The target was 6-carboxy-5,6,7,8-tetrahydropterin synthase from Elusimicrobiota.

Target sequence: MKKVYLTQCGQFAARHGHGGTLAEASHEHNFHYEITFHGPLNEEGYLIDFRVLQDFFTHKINTRLHHADLNSLFSNPTTETLAIWLFERVQAKFPFVYSVKVAEESDRWIEYRGEE

Starting nanobody, numbered sequentially along the chain: EVQLQESGGGLVQAGGSLRLSCAASGRTSRIATMGWFRQAPGKEREFVAEILLSGLITYYADSVKGRFTISRDNAKNTVYLQMNSLKPEDTAVYYCAAELMNRDSQDYWGQGTQVTVSS

Structure prediction before any mutation:
Amino acid sequence: MKKVYLTQCGQFAARHGHGGTLAEASHEHNFHYEITFHGPLNEEGYLIDFRVLQDFFTHKINTRLHHADLNSLFSNPTTETLAIWLFERVQAKFPFVYSVKVAEESDRWIEYRGEE
Amino acid sequence: EVQLQESGGGLVQAGGSLRLSCAASGRTSRIATMGWFRQAPGKEREFVAEILLSGLITYYADSVKGRFTISRDNAKNTVYLQMNSLKPEDTAVYYCAAELMNRDSQDYWGQGTQVTVSS
Repeated sequence: MKKVYLTQCGQFAARHGHGGTLAEASHEHNFHYEITFHGPLNEEGYLIDFRVLQDFFTHKINTRLHHADLNSLFSNPTTETLAIWLFERVQAKFPFVYSVKVAEESDRWIEYRGEE
Repeated sequence: EVQLQESGGGLVQAGGSLRLSCAASGRTSRIATMGWFRQAPGKEREFVAEILLSGLITYYADSVKGRFTISRDNAKNTVYLQMNSLKPEDTAVYYCAAELMNRDSQDYWGQGTQVTVSS
């Protein structure tokens, strides 16, 4: 049985504070993410129906995150906890989630693979 | 369709506690998440708490962390919000919400229950 990797990329701007820093809470930061799925093809040759996936990221991920205060969505939003939050939220709705990568404004990123 | 019924709202003094309940009925087998949002007069609806049912993973807005606890009784398809150490700024209409697995973006909402915290 052949298996594939599918990566959905996205970006958004959001505010966040961790540890109560007012300066960080007042500024938007640009985030990039990559969410990777891994598994077998179905009978129609898809890992996941791309229309369902696109709809989810548009309405449940990007719309909720873009221009948001991340502290209003979960406590202590760091790049690390954001990656975990994304992973768990996507896993609640879709099978085959392999990893989430998140980068905040830079060439440094965090990868979470669901804690083996 | 999924229908959501909230209960447990009311008037309470600051520092007090309330427990909200949300019972889900209808086609509940595909529910992926349940949670609570609130809307104060003249403000936008804001996230409060949610539970991801596959792993019983919970998330809270920073403003309620440590004071509110969300929990679920799977046998009754009911989610609870235990609200402790209530403050006047917690005054709002509280709405239960649900999302389904592998579905489009449609959310299911209850009718709301009023929580009023007097100073």

All structures and binding effects described here were computed, not measured.

## Variant 1

In the Leu100Glu + Ser105His variant, the predicted interaction with the target was greatly weakened, and no reliable pose emerged. In the starting CDR3, the backbone of Leu100 hydrogen-bonded to target Lys93, while Ser105 made backbone hydrogen bonds with target Asp55 and Lys60 and lay against His59. A new charge or a bulky ring may have displaced the loop.

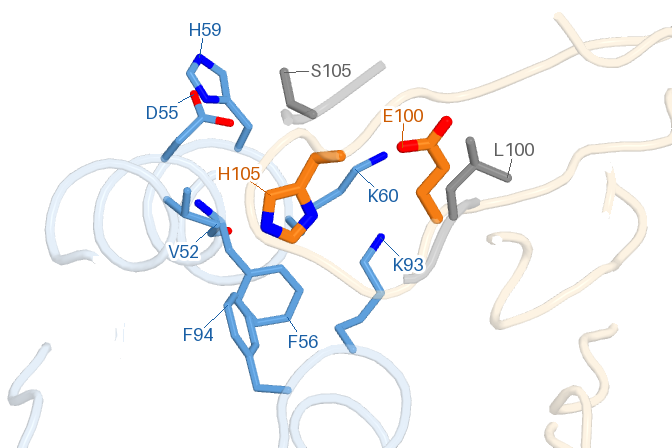
Leu100Glu + Ser105His overlaid on the earlier pose near target Asp55, His59, Lys60 and Lys93, with old side chains gray, new ones orange and target residues blue. These views use one predicted model apiece and draw its polar contacts as dashes; the text follows the consensus of the predictions, so the two can differ.

## Variant 2

The binder bearing Leu52Pro + Tyr59Lys + Asp107Thr was predicted to fall far short of the starting design and could not be placed with confidence. In CDR2, Leu52 had rested on target Glu88, and Tyr59 had hydrogen-bonded to that glutamate while packing against target Phe74 and Trp85. Asp107 in CDR3 had formed a salt bridge with target Lys60. Backbone strain from proline, the lost ring and the lost charge were all plausible causes.

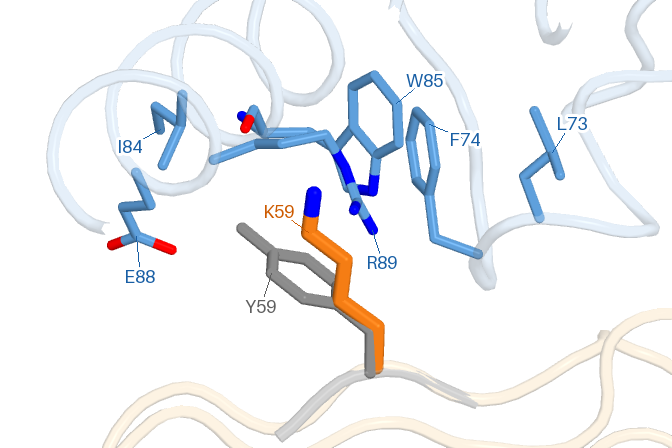
Tyr59Lys overlaid on the earlier pose near target Phe74, Trp85 and Glu88.

## Variant 3

Leu100Val + Ser105Ala gave a large loss in predicted affinity, with no dependable pose. The hydrogen bonds at these CDR3 positions involved the backbone, so smaller side chains could in principle have kept them. The result suggested that the original side chains helped to shape the loop.

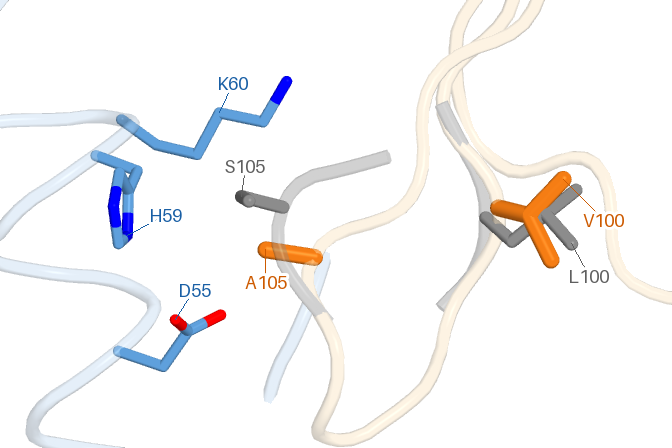
Leu100Val + Ser105Ala overlaid on the earlier pose near target Asp55, His59 and Lys60.

## Variant 4

Arg30Ser + Ser54Arg seemed to help predicted binding, and this variant became the current lead. Position 30 in CDR1 made no persistent contact as either residue. In CDR2, Ser54 had only grazed target Ala92, whereas Arg54 lay along target Gln91 and hydrogen-bonded to its backbone. Arginine's reach probably supplied the gain, although the substitutions were not tested separately.

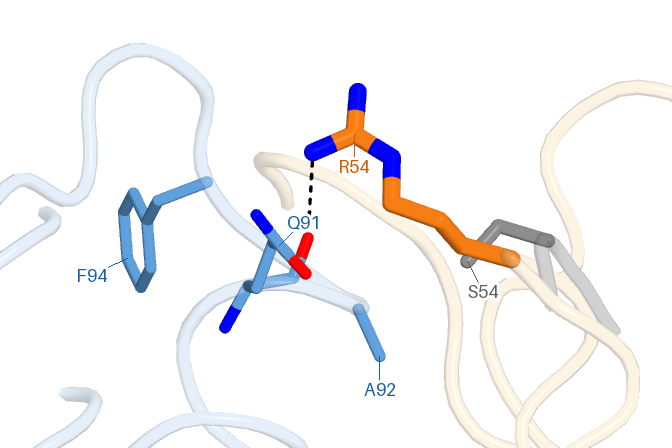
Ser54Arg beside target Gln91, Ala92 and Phe94.

## Variant 5

With Met101Arg + Arg103Glu, the modelled interaction was weakened. Before and after, CDR3 position 101 only brushed target Ala92 and Lys93, and position 103 only brushed target Val52, so local contacts did not explain the loss. The pose shifted, however. Binder Glu50 gained a salt bridge with target Arg64, but framework Phe47 left target Leu73 and binder Tyr59 left target Phe74, which may have cost more.

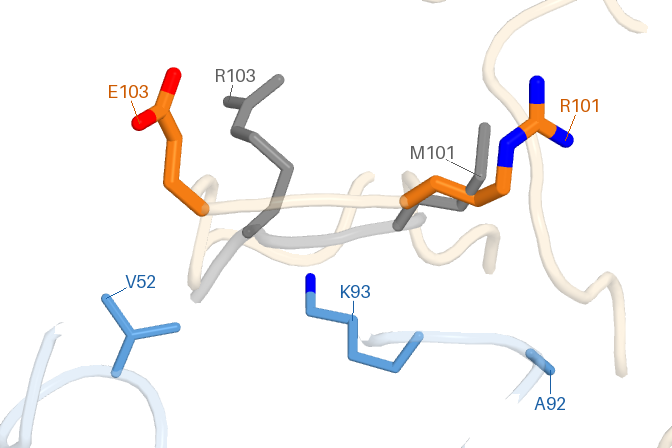
Met101Arg + Arg103Glu near target Val52, Ala92 and Lys93.

## Variant 6

The binder bearing Ala32Tyr + Gln106Asn badly underperformed the current lead in the prediction, and its placement was uncertain. Ala32 in CDR1 had packed against target Lys93, while Gln106 in CDR3 had scarcely reached target Lys60. These modest contacts did not reveal which substitution was responsible.

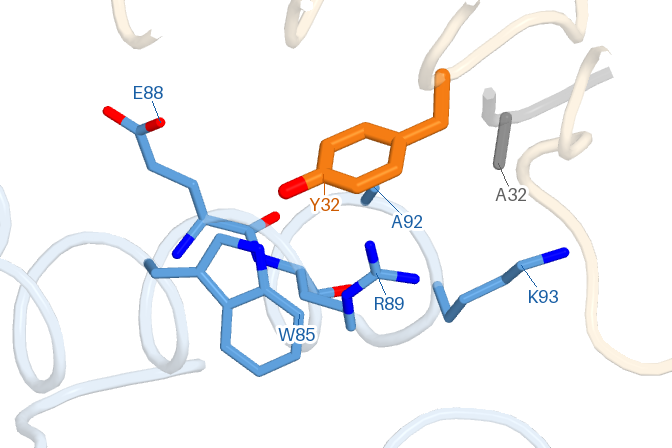
Ala32Tyr near target Arg89, Ala92 and Lys93.

## Variant 7

Tyr59Phe + Arg103Tyr brought a steep drop in computed affinity and no credible pose. Phenylalanine retained a ring suited to target Phe74 and Trp85 but lacked the hydroxyl for hydrogen bonding to target Glu88. That omission may have mattered, though a new ring at CDR3 position 103, previously just in reach of target Val52, could also have interfered.

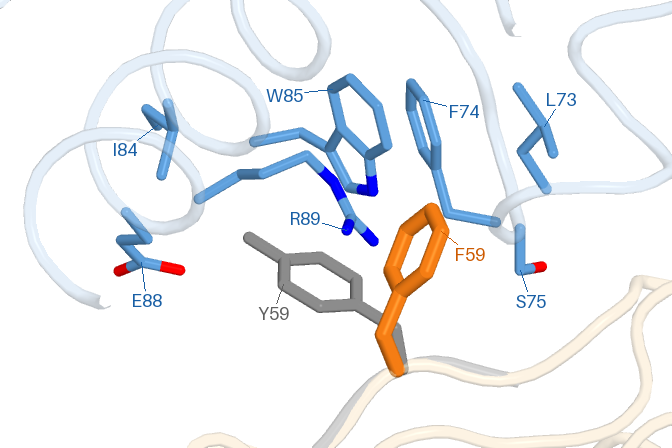
Tyr59Phe overlaid on the earlier pose near target Phe74, Trp85 and Glu88.

## Variant 8

Ala32Val + Glu50Tyr appeared to hurt predicted binding severely, leaving the pose unresolved. Glu50 in CDR2 had formed a salt bridge with target Arg89, which a neutral tyrosine could not reproduce. This was a likely cost, but a branched valine where Ala32 had met target Lys93 may have contributed.

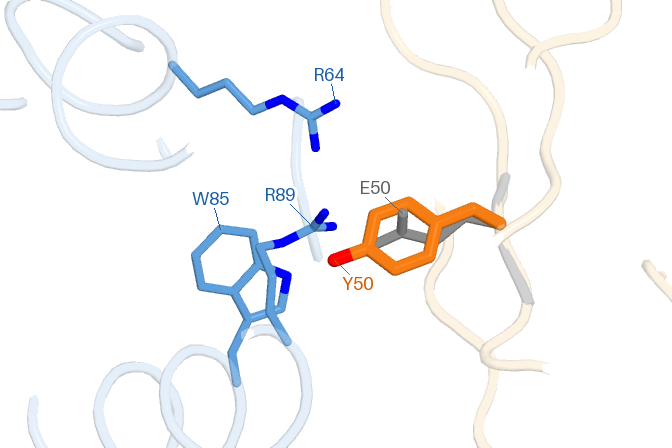
Glu50Tyr overlaid on the earlier pose near target Arg64, Trp85 and Arg89.

## Variant 9

In the Thr33Val + Tyr59Arg variant, the predicted interaction was weakened. Position 33 in CDR1 remained at the margin of the interface. Arg59 still packed on target Trp85 and formed a salt bridge with Glu88, but lost the tyrosine's contact with Phe74. In the framework, Phe47 and Ala61 came away from target Leu73 and Ser72, respectively, and Asp62 lost its backbone pairing with target Asn71. Charge pairing apparently did not make up for the lost packing.

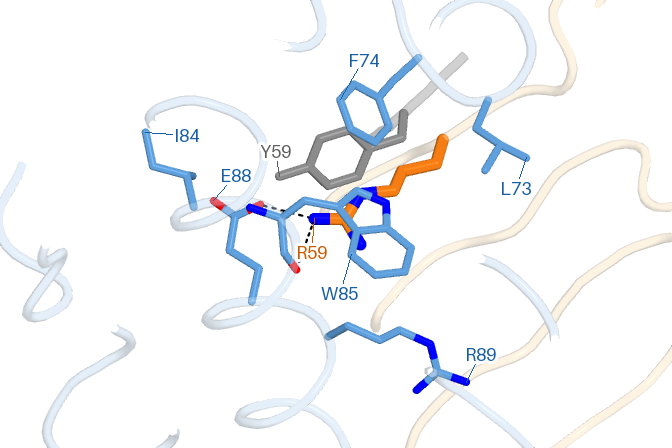
Tyr59Arg near target Phe74, Trp85 and Glu88.

## Variant 10

The binder bearing Thr33Phe + Glu50Asp was predicted to trail the current lead by a wide margin and had no trustworthy pose. Aspartate kept the charge of Glu50 but may have been too short to reach target Arg89. Alternatively, phenylalanine may have crowded the space where Thr33 had lightly touched target Ala92.

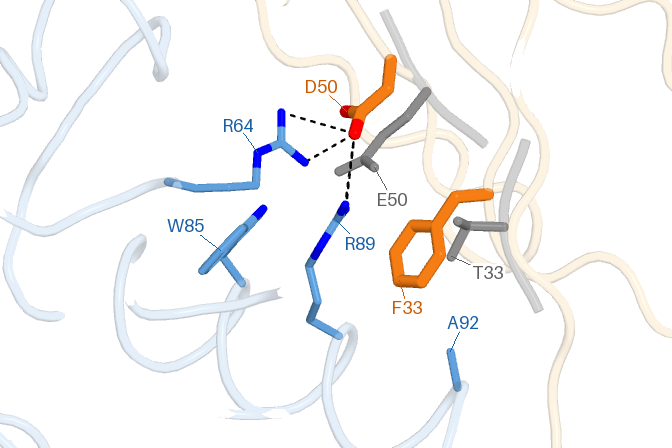
Thr33Phe + Glu50Asp near target Arg64, Trp85, Arg89 and Ala92.

## Variant 11

Glu99Asp + Asn102Ile + Arg103Val caused a large loss in modelled affinity, and no convincing complex formed. In CDR3, Glu99 had made salt bridges with target Lys60, Arg64 and Lys93, Asn102 had paired backbone to backbone with target Lys93, and Arg103 had been peripheral. A shorter acid might have missed those charges, and adjacent β-branched residues might have distorted the loop.

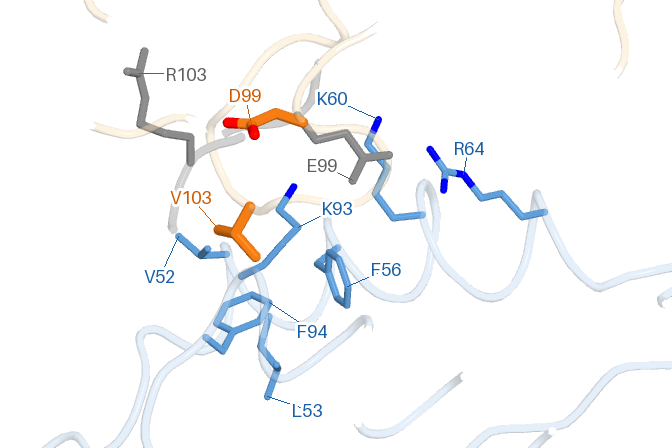
Glu99Asp + Arg103Val overlaid on the earlier pose near target Val52, Lys60, Arg64 and Lys93.

## Variant 12

Ala32Tyr + Thr33Val + Met101Arg seemed to improve predicted binding, and all three were carried forward into the new lead. Tyr32 covered target Ala92 as well as Lys93, Val33 grazed target Arg89, and Arg101 hydrogen-bonded to the backbone of target Ala92. Binder Leu52 and Arg54 also closed onto that alanine, and Glu50 added a salt bridge with target Arg64. These gains apparently outweighed losing the Glu99 salt bridge to target Lys60 and the Leu100 hydrogen bond to target Lys93.

Each substitution had already appeared in a poorer variant. Either its earlier partner had caused that loss, or the benefit depended on this combination.

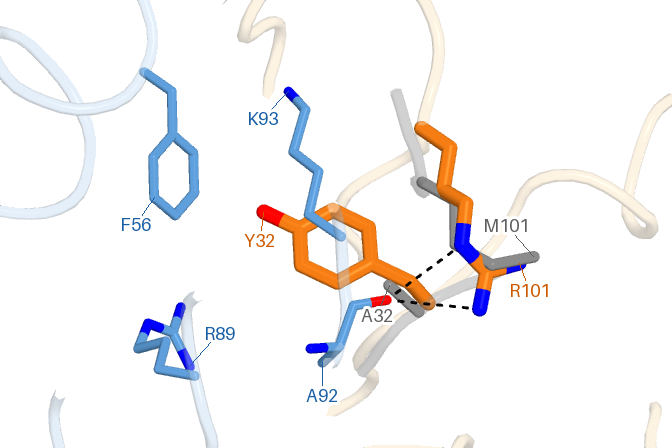
Ala32Tyr + Met101Arg near target Arg89, Ala92 and Lys93.

## Variant 13

With Ile57Val + Tyr59Arg, the computed interaction was much weaker, and the binder had no well-defined position. Valine shortened a CDR2 side chain that had packed on target Glu88, while arginine again removed the ring facing target Phe74 and Trp85. The loss exceeded that of variant 9, perhaps because both substitutions disturbed the same patch, although the background also differed.

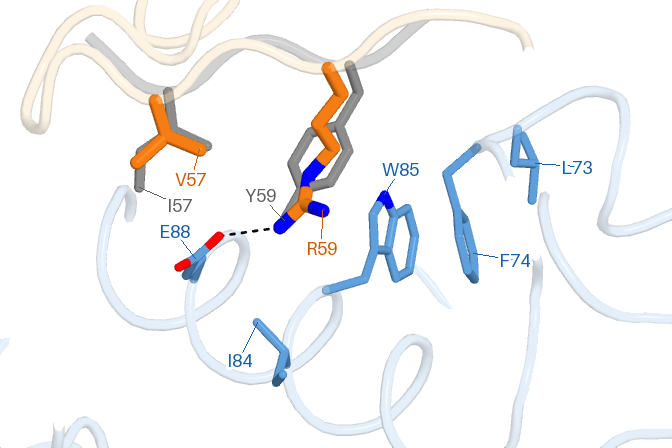
Ile57Val + Tyr59Arg near target Phe74, Trp85 and Glu88.

## Variant 14

The binder bearing Tyr32Gly + Asp104Ser underperformed the current lead in the prediction. Gly32 hardly reached target Ala92, where the tyrosine had covered both it and Lys93. Binder Arg54 lost its hydrogen bond to target Gln91 and its packing on Ala92, and Phe47 left target Leu73. In CDR3, Ser104 gained a backbone hydrogen bond to target Lys93, but this apparently did not offset the missing ring.

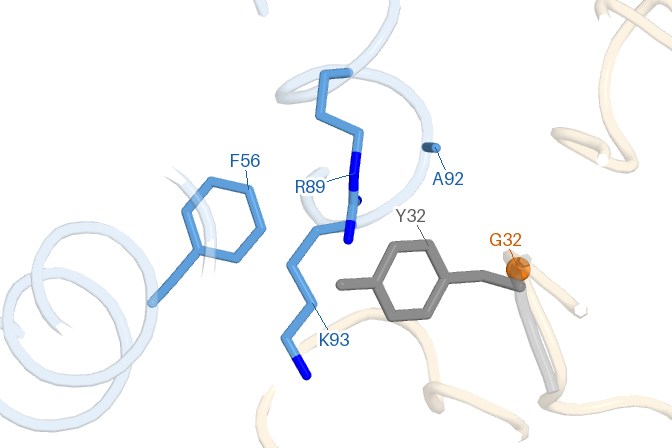
Tyr32Gly near target Arg89, Ala92 and Lys93.

## Variant 15

Arg103Glu + Asp104Ser produced essentially no change in predicted affinity, and the current lead was retained. Glu103 kept the packing on target Val52 but lost the salt bridge that Arg103 now made with target Asp49. Position 104 only skimmed target Asp55 and Lys93 as either residue. Neither original charge seemed essential, though their effects could have cancelled. This tolerance also pointed to Tyr32Gly as the likelier cause of the previous loss.

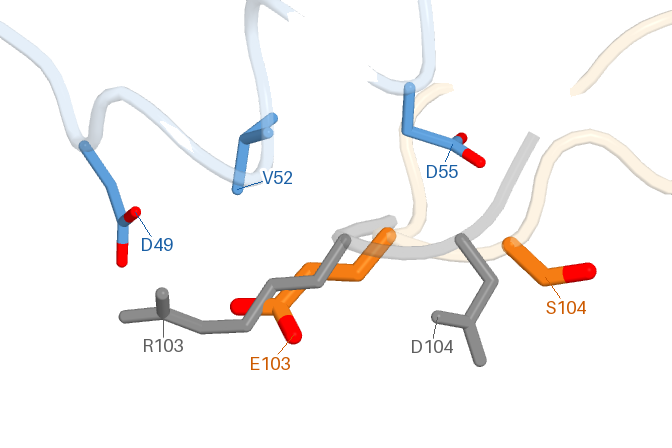
Arg103Glu + Asp104Ser near target Asp49, Val52 and Asp55.

## Variant 16

Leu52Arg + Arg101Gln appeared very harmful to predicted binding and yielded no reliable pose. Leu52 had packed on target Glu88 and Ala92, and Arg101 had hydrogen-bonded to the backbone of that alanine. Arg52 might have been crowded or repelled by target Arg89, while the shorter Gln101 might have missed the hydrogen bond.

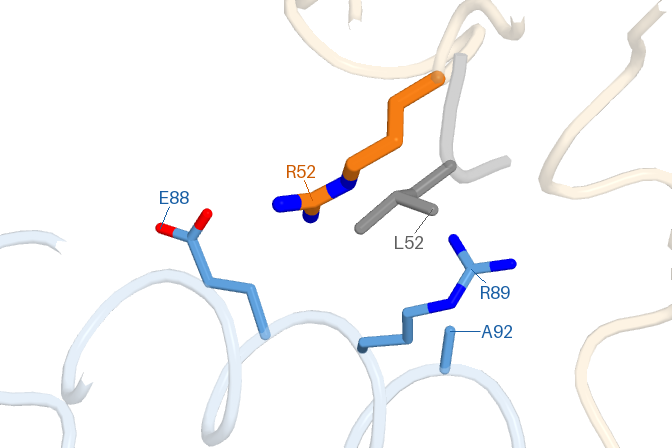
Leu52Arg near target Glu88, Arg89 and Ala92.

## Variant 17

In the Ile57Leu + Ser105Leu variant, the modelled interaction was sharply weakened, and the binder could not be confidently positioned. Ser105 had sat against target His59 and Lys60, now with a side-chain hydrogen bond to target Asp55 alongside its backbone bonds. Leucine added bulk and removed the hydroxyl. The altered branching at position 57, against target Glu88, may also have contributed.

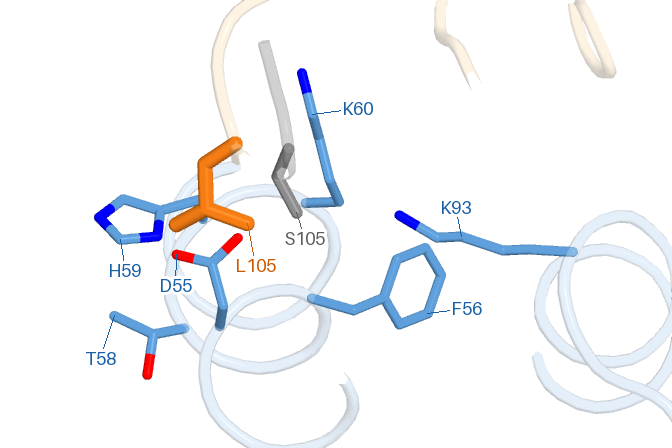
Ser105Leu overlaid on the earlier pose near target Asp55, His59 and Lys60.

## What the predictions favored

The best design overall was variant 12, carrying Arg30Ser + Ala32Tyr + Thr33Val + Ser54Arg + Met101Arg. It was predicted to bind far better than the starting nanobody, with moderate confidence in its interface.

Final sequence: EVQLQESGGGLVQAGGSLRLSCAASGRTSSIYVMGWFRQAPGKEREFVAEILLRGLITYYADSVKGRFTISRDNAKNTVYLQMNSLKPEDTAVYYCAAELRNRDSQDYWGQGTQVTVSS

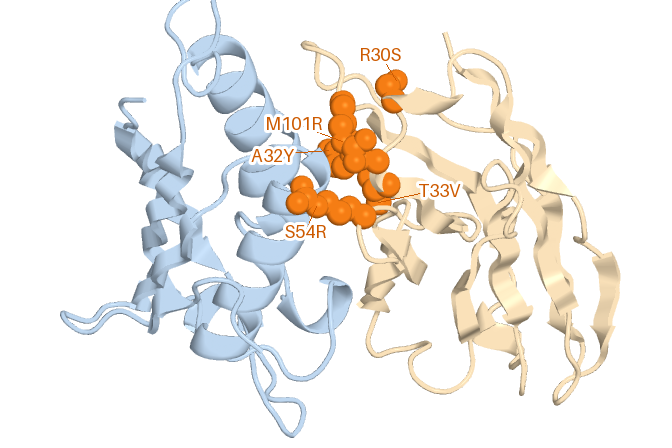
The final complex, with the target pale blue, the binder pale orange and side chains that differ from the start shown as orange spheres.

Both predicted gains added contacts around target Gln91 to Lys93. The favored binder covered this helical stretch with an aromatic ring at position 32 and a leucine at 52, and reached its backbone with arginines at 54 and 101. Because substitutions were always combined, these individual preferences remained inferences.

The rest of the interface favored its original chemistry. Binder Tyr59 offered both a ring for target Phe74 and Trp85 and a hydroxyl for Glu88, against which Ile57 also packed. Target Arg64 and Arg89 suited the long acidic side chains at binder positions 50 and 99, while target Lys60 paired with Asp107. The small, polar Ser105 fitted against target Asp55 and His59. Framework Phe47, Ala61 and Asp62 held target Asn71 to Ser75, and Phe47 lost its contact with target Leu73 in every poorer variant whose contacts could be compared.

The predictions argued against replacing Tyr59 or Ser105, shortening Glu50 or Glu99, stripping the ring from position 32, or placing proline or arginine at 52. Even conservative substitutions at established contacts accompanied large predicted losses, whereas positions 30, 103 and 104 appeared to leave the most room for change.